Interviewer: The target is an N-acetyltransferase from Alphaproteobacteria, and the site spans parts of its helices, strands and loops.

Its sequence is: MEQVTITRVGGGAEGEYHAAVAGSDAVGRLTWRRRGDVVAAEHTLVPPEIGGRGVAGKLVEALIADARAEGWKIAPDCSYVAAAFRRHPEWADLLA

The starting minibinder, 94 residues long, is: DLYEELEEELEDAIDDILDMMDDYIEQYDTYKYYLKRSKSKKEAIKTYYSYSKDSFKLQEKIYSKISESKKKKVKIIFIKIEIIFFRILIKALQ

Backbone model:
Amino acid sequence: MEQVTITRVGGGAEGEYHAAVAGSDAVGRLTWRRRGDVVAAEHTLVPPEIGGRGVAGKLVEALIADARAEGWKIAPDCSYVAAAFRRHPEWADLLA
Amino acid sequence: DLYEELEEELEDAIDDILDMMDDYIEQYDTYKYYLKRSKSKKEAIKTYYSYSKDSFKLQEKIYSKISESKKKKVKIIFIKIEIIFFRILIKALQ
């Protein structure tokens, strides 16, 4: 299984989580925009070259971990993140 | 929400089916982003073609894992999702 490395880039009002998959130049992305203590997850993008490997899930897990560590609430403004919250009732306290 | 309806029809499914549904939504979000940001009509049509091909493959995988009675309901939901995506294409061609 290829290693997936998640980094967070940007700051202040907006930014992205990036997923790098060993053996590929393609980058998965989860874009966000901040309004106070609410972070809106706006786009989830996994190029087909790295699709079907759980990459979007790892992007969401990183967002969840940071939300817990930094005191954010999340607005699930894309279909993938909205679906992830429906599959994970244990994350419900983080919904904006 | 059509993804919510899809999840409800698949909720009794094994984890493999739910993972395939996650893959479907991941792919849809990706192709929708590309389509809305197409720089030309030619690019929009290529994106739609790629979406249609990849979406059909995932739908067939899901169908192979579910009962015949669920197939009819799930097909209707996928058709509704495809119509929404097609309307995004039409907007990109205007």

How do they meet?

Designer: Every structure and binding effect here is computed, and however believable, none is measured. The binder lays its first helix across the site. Its E7, D19 and D22 form salt bridges with target R86 or R87, while its E26, D29 and T30 hydrogen-bond to the target backbone. Binder I25 rests against target S79 and Y80, and binder Y33 against target H43 and L45.

Interviewer: The first trial puts E7Y and E26S in the binder's first helix and D54W in its second. What happens?

Designer: Together they are expected to reduce affinity sharply. No reliable bound arrangement emerges. Binder E7 originally pairs with target R86, and binder E26 reaches target V46, G52, A56 and Y80. Losing those charges and glutamate's reach may be responsible, but no replacement is isolated.

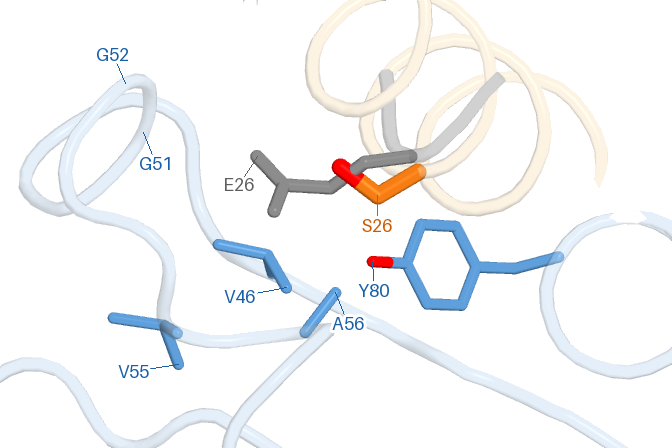
Binder E26S near target V46, G52, A56 and Y80, with the old side chain gray, the new one orange and target residues blue. Here and below, any dashes link polar atoms that lie close in one sampled model; the discussion ignores those that don't recur across predictions.

Interviewer: What about E7M, D23E and E26I, all in the first helix?

Designer: That set is expected to reduce affinity. Binder M7 loses target R86. Binder I26 keeps nonpolar contacts and adds target T44, but its side chain cannot hydrogen-bond, and the bonds to target G52 and A56 go. Contacts with target R87 also thin out. Gains such as binder E23 bonding to target G52 apparently fail to compensate.

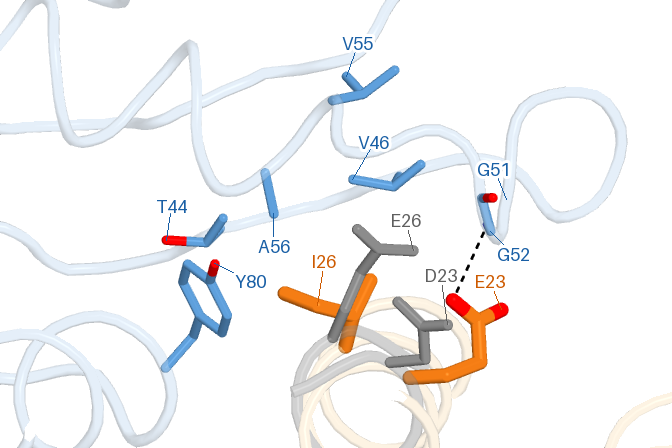
Binder E26I and D23E beside target T44, V46, G52, A56 and Y80.

Interviewer: And E4Q, Q59M and K72R, one in each helix?

Designer: Reduced affinity is expected. Binder position 4 loses contact with target R86, while the other two positions engage nothing on the target before or after. Binder L18 and D22 also lose some contact with target R87, so the cause is uncertain.

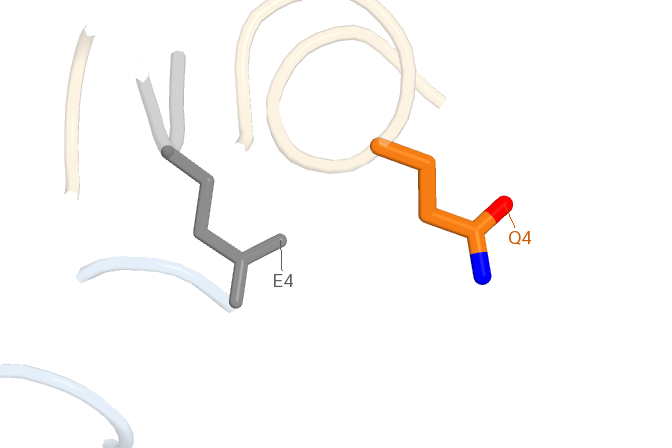
Binder E4Q, with the old binder overlaid on the new pose and no target residue near enough to draw.

Interviewer: How do E4D, I25M and T30V fare in the first helix?

Designer: They are expected to reduce affinity greatly, and the binder's placement becomes uncertain. Valine lacks the hydroxyl that binder T30 probably uses to bond to the backbone of target V46. The other replacements might disturb contacts with target R86, S79 and Y80.

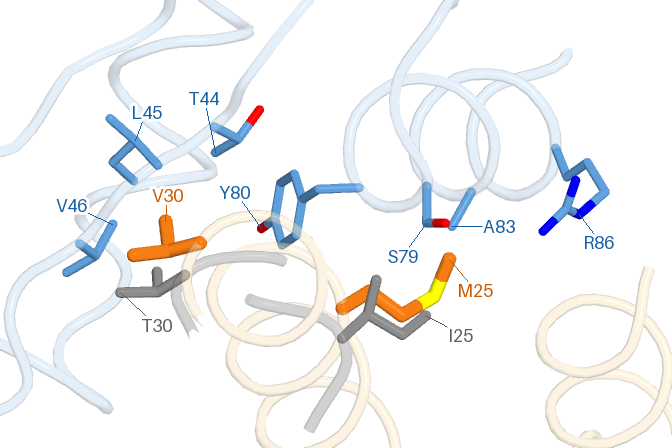
Binder T30V and I25M, overlaid on the earlier pose, near target V46, S79 and Y80.

Interviewer: What comes of D15E, L18K and D23N in the same helix?

Designer: This combination is expected to enhance affinity, and it becomes the incumbent, the design that subsequent replacements build on. Binder K18 gives up leucine's contacts with target R87, binder E15 stays free, and binder N23 still only grazes target G52. Elsewhere, binder D22 gains a hydrogen bond to target Y80, and binder Y28 meets target S79. The benefit may therefore be indirect, a shift of contact from target R87 toward S79 and Y80.

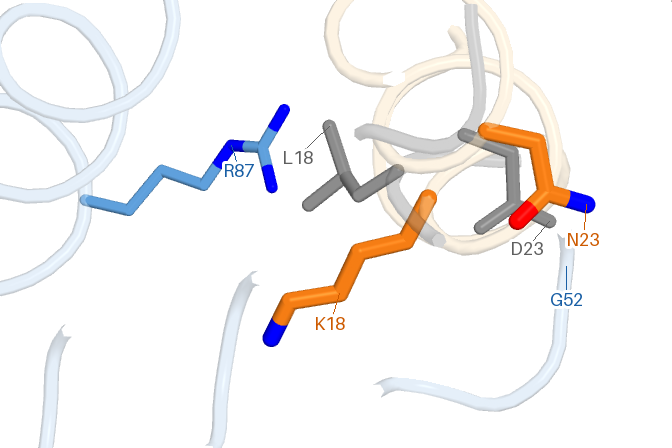
Binder L18K and D23N with target G52 and R87.

Interviewer: What follows from E4Q and T30S in the first helix, with S50Q in the second?

Designer: Against the new incumbent, a large reduction in affinity is expected. Binder Q4 still touches target R86, and binder position 50 stays off the interface. Binder S30 keeps the backbone bond to target V46 but loses the packing there. So small a change hardly explains the size of the drop.

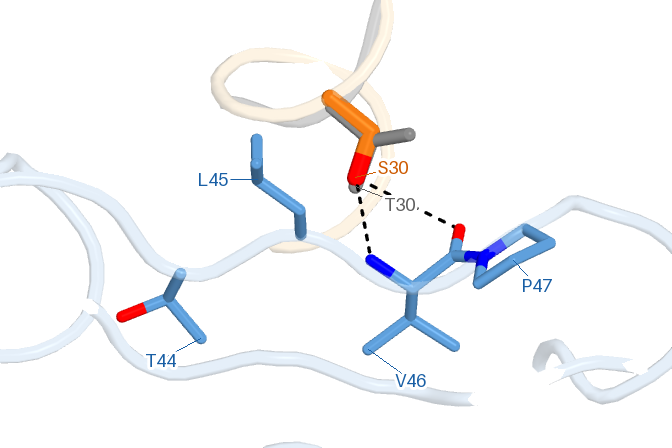
Binder T30S beside target T44, L45, V46 and P47.

Interviewer: Suppose the first helix takes E4Y, E7D and D22S?

Designer: That is expected to reduce affinity steeply. Binder Y4 maintains contact with target R86, but the shorter binder D7 loses its salt bridge there. Binder S22 still touches target Y80, without aspartate's hydrogen bond to it or salt bridge to target R87. Losing both charge pairs is a plausible cause.

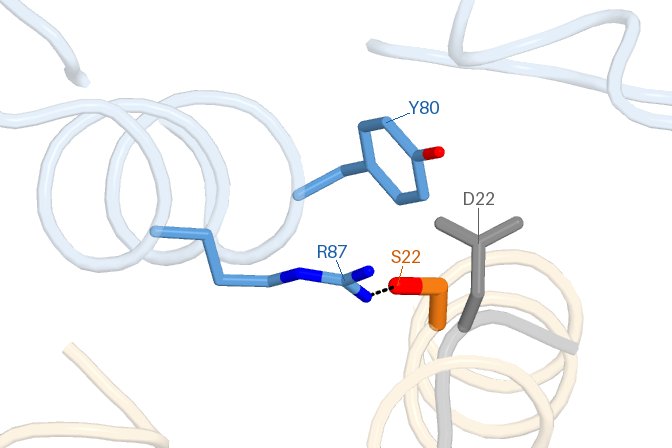
Binder D22S with target Y80 and R87.

Interviewer: What about D22H, D29I and Y31D along that helix?

Designer: Affinity is expected to be much reduced, with no dependable pose to inspect. Histidine removes the acid facing target R87, isoleucine's side chain cannot bond to the backbone of target S79 and Y80, and aspartate replaces the ring lying against target P48. Any of these could matter.

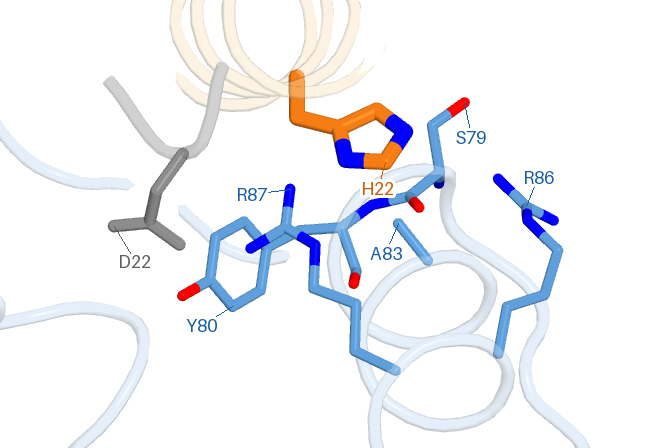
Binder D22H, overlaid on the earlier pose, near target Y80, A83 and R87.

Interviewer: And I25W, D29F and Y33A, also in the first helix?

Designer: These are expected to reduce affinity severely, and the new contacts cannot be trusted. Bulky rings at binder positions 25 and 29 may crowd target S79 and Y80, where the original residues sit. Alanine is probably too small to cover target H43 and L45 as tyrosine does.

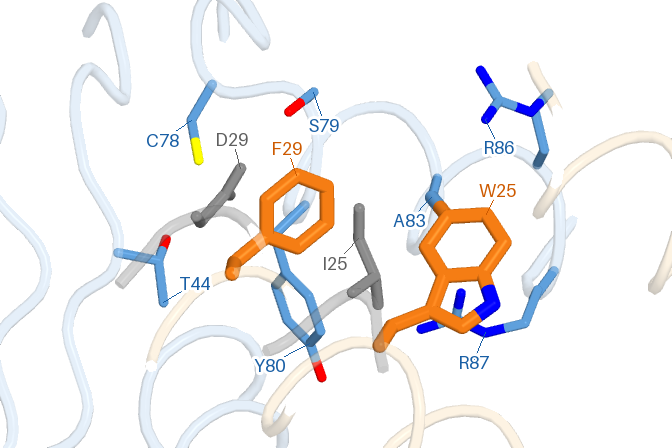
Binder D29F and I25W near target T44, C78, S79 and Y80.

Interviewer: How does the trial with E4L, E26M and Y33F in that helix turn out?

Designer: It is expected to reduce affinity heavily, leaving the docking unresolved. Each replacement removes a polar group: the acid beside target R86, the acid near the backbone of target G52 and A56, and the hydroxyl of the ring against target H43 and L45. Roughly preserving size may not suffice.

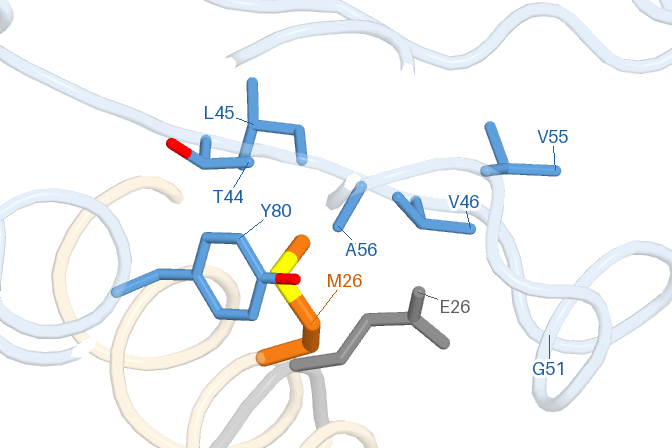
Binder E26M among target V46, G51, V55, A56 and Y80.

Interviewer: What of D29E and T30S in the first helix, with R87N in the binder's own third helix?

Designer: A large reduction in affinity is expected. Binder E29 bonds to the backbone of target S79 but no longer to that of Y80, suggesting that the longer acid fits less well. Binder S30 retains both bonding and packing with target V46, and binder position 87 is uninvolved either way.

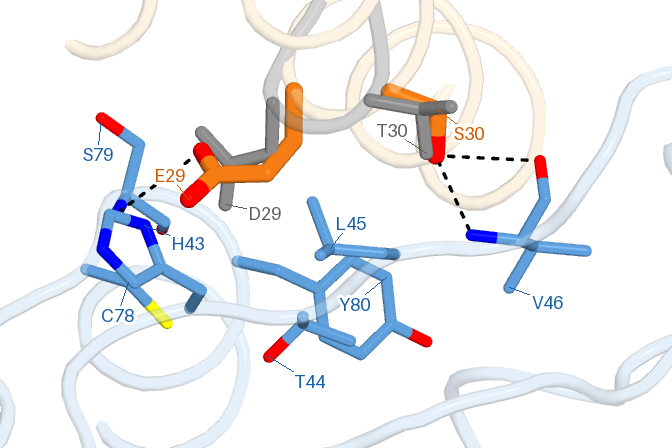
Binder D29E and T30S with target T44, V46, S79 and Y80.

Interviewer: Take D1S at the binder's amino terminus, with I25H and E26L in the first helix. What then?

Designer: They are expected to reduce affinity greatly, and no convincing complex forms. Binder D1 has no lasting partner in the incumbent, so suspicion falls on the others. Histidine brings polarity where isoleucine meets target S79 and Y80, and leucine cannot reproduce glutamate's hydrogen bonds.

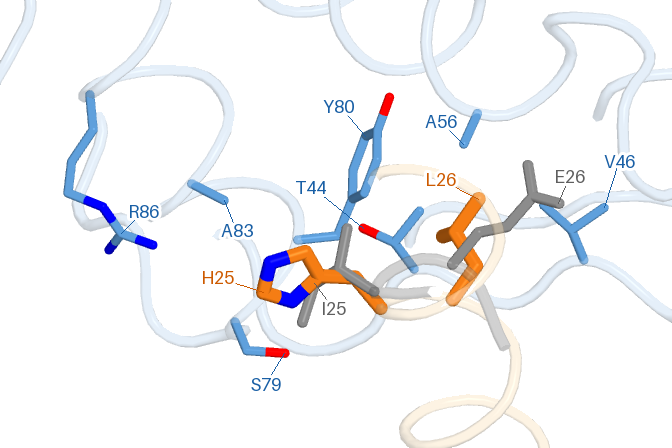
Binder E26L and I25H near target V46, A56, S79 and Y80.

Interviewer: And D1N at that terminus, with Y31V and Y34I in the first helix?

Designer: Sharply reduced affinity is expected, with the pose in doubt. In the incumbent, binder Y31 leans on target P48 and binder Y34 brushes target P47 and P48. Aromatic rings pair well with proline, while valine and isoleucine are shorter and branch near the backbone, so they may fit this loop poorly.

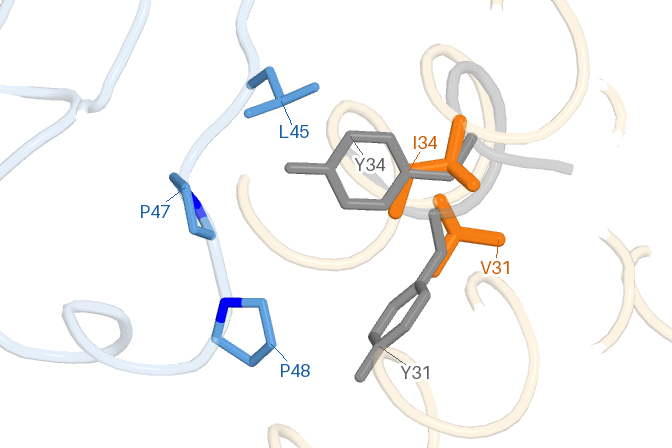
Binder Y34I and Y31V beside target L45, P47 and P48.

Interviewer: What do Y3F and E4Q in the first helix do, with Y63L in the second?

Designer: They are expected to enhance affinity, and all three pass into the incumbent. Binder F3 settles against target S79, whereas tyrosine only skims target A83, R86 and R87. Binder Q4 stays against target R86, which gains a salt bridge from binder D1, and binder position 63 remains outside the interface. These gains may outweigh the bond lost between binder E26 and target A56, though no replacement earns sole credit.

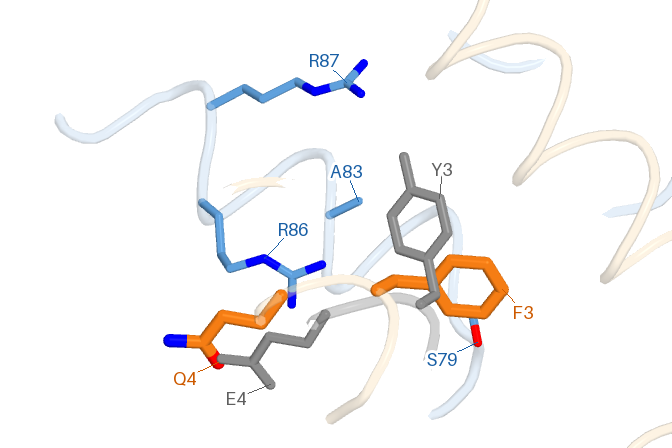
Binder Y3F and E4Q with target S79, A83, R86 and R87.

Interviewer: How about Q27V and L35V in the first helix, with S50Q in the second?

Designer: Affinity is expected to be essentially unchanged, so the incumbent stays. None of these positions holds onto the target before or after, which fits that result. Elsewhere, binder Y34 gains contact with target L45, and binder D22 loses its hydrogen bond to target Y80.

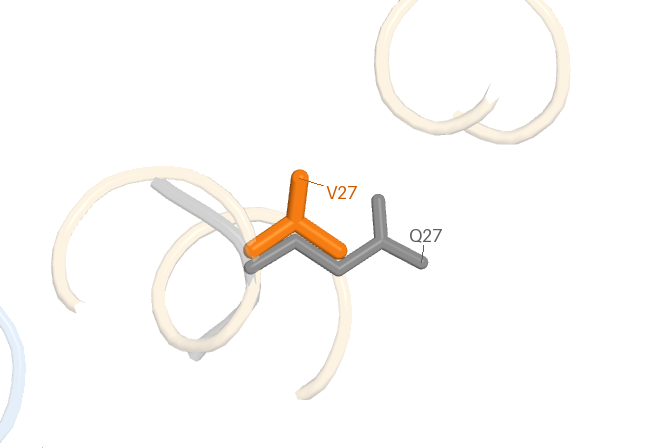
Binder Q27V, with no target residue near enough to draw.

Interviewer: What happens with T30S, Y49N and I79K, one per helix?

Designer: The trio is expected to reduce affinity drastically. The contacts do not explain it: binder position 30 bonds to target V46 either way, and the others remain off the interface. Replacing two large hydrophobic residues with polar ones might destabilize the binder's fold, although T30S also appears in two earlier large drops.

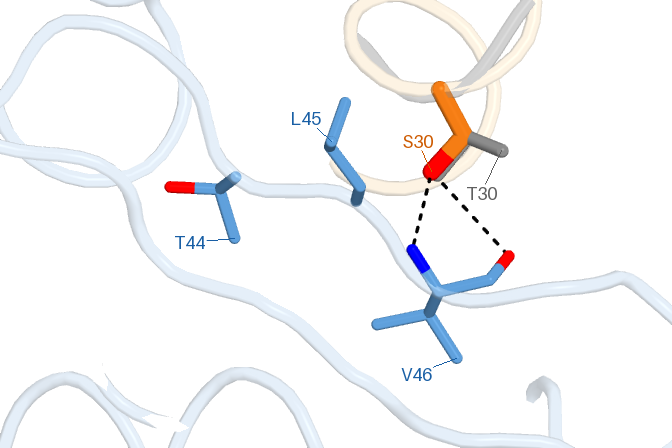
Binder T30S near target T44, L45 and V46.

Interviewer: And E7D, D29E and R37L in the first helix?

Designer: These are expected to reduce affinity by a wide margin. Binder E29 adds contacts with target T44 and C78 but loses the backbone bond to target Y80. Binder positions 1, 4 and 7 all let go of target R86, binder F3 leaves target S79, and binder position 37 loses a faint touch on target H43. New salt bridges to target R87 apparently cannot make up for this.

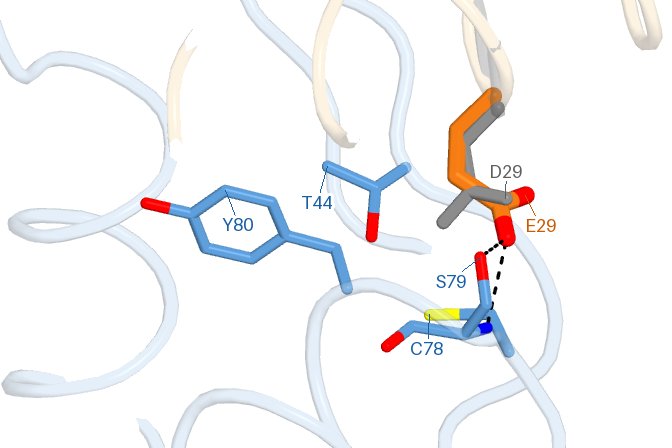
Binder D29E beside target T44, C78, S79 and Y80.

Interviewer: Which design comes out best overall?

Designer: The one carrying D15E, L18K and D23N together with Y3F, E4Q and Y63L, a combination expected to enhance affinity over the start.

Its sequence is: DLFQELEEELEDAIEDIKDMMDNYIEQYDTYKYYLKRSKSKKEAIKTYYSYSKDSFKLQEKILSKISESKKKKVKIIFIKIEIIFFRILIKALQ

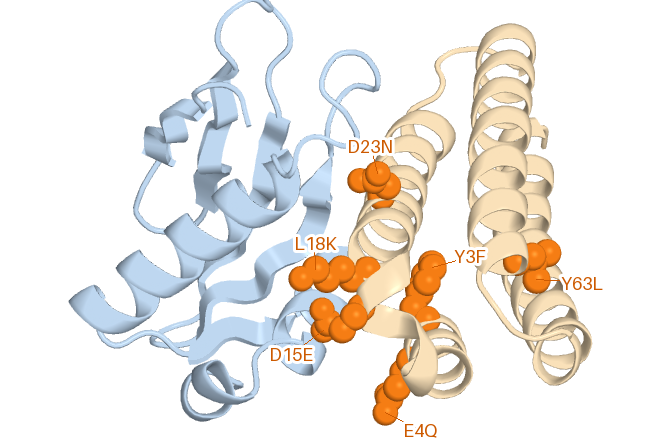
The whole final complex, with the target pale blue, the binder pale orange and side chains that differ from the start as orange spheres.

Interviewer: So what does this target want from a binder?

Designer: The predictions favor a helix with precisely placed acids: glutamate at binder position 7 for target R86, aspartate at 22 for target Y80 and R87, glutamate at 26 for the backbone of target G52, and aspartate at 29 for the backbone of target S79 and Y80. Around them, they favor binder T30 bonding to target V46, nonpolar binder F3 and I25 against target S79, and binder Y33 over target H43 and L45.

Because the replacements come in groups, individual preferences remain inferences. Still, the predictions argue against exchanging those four acids for uncharged residues, shortening binder E7, lengthening binder D29, putting serine or valine at binder position 30, or trimming the tyrosines facing the target's prolines. At this site, they favor keeping a side chain's reach as well as its chemistry.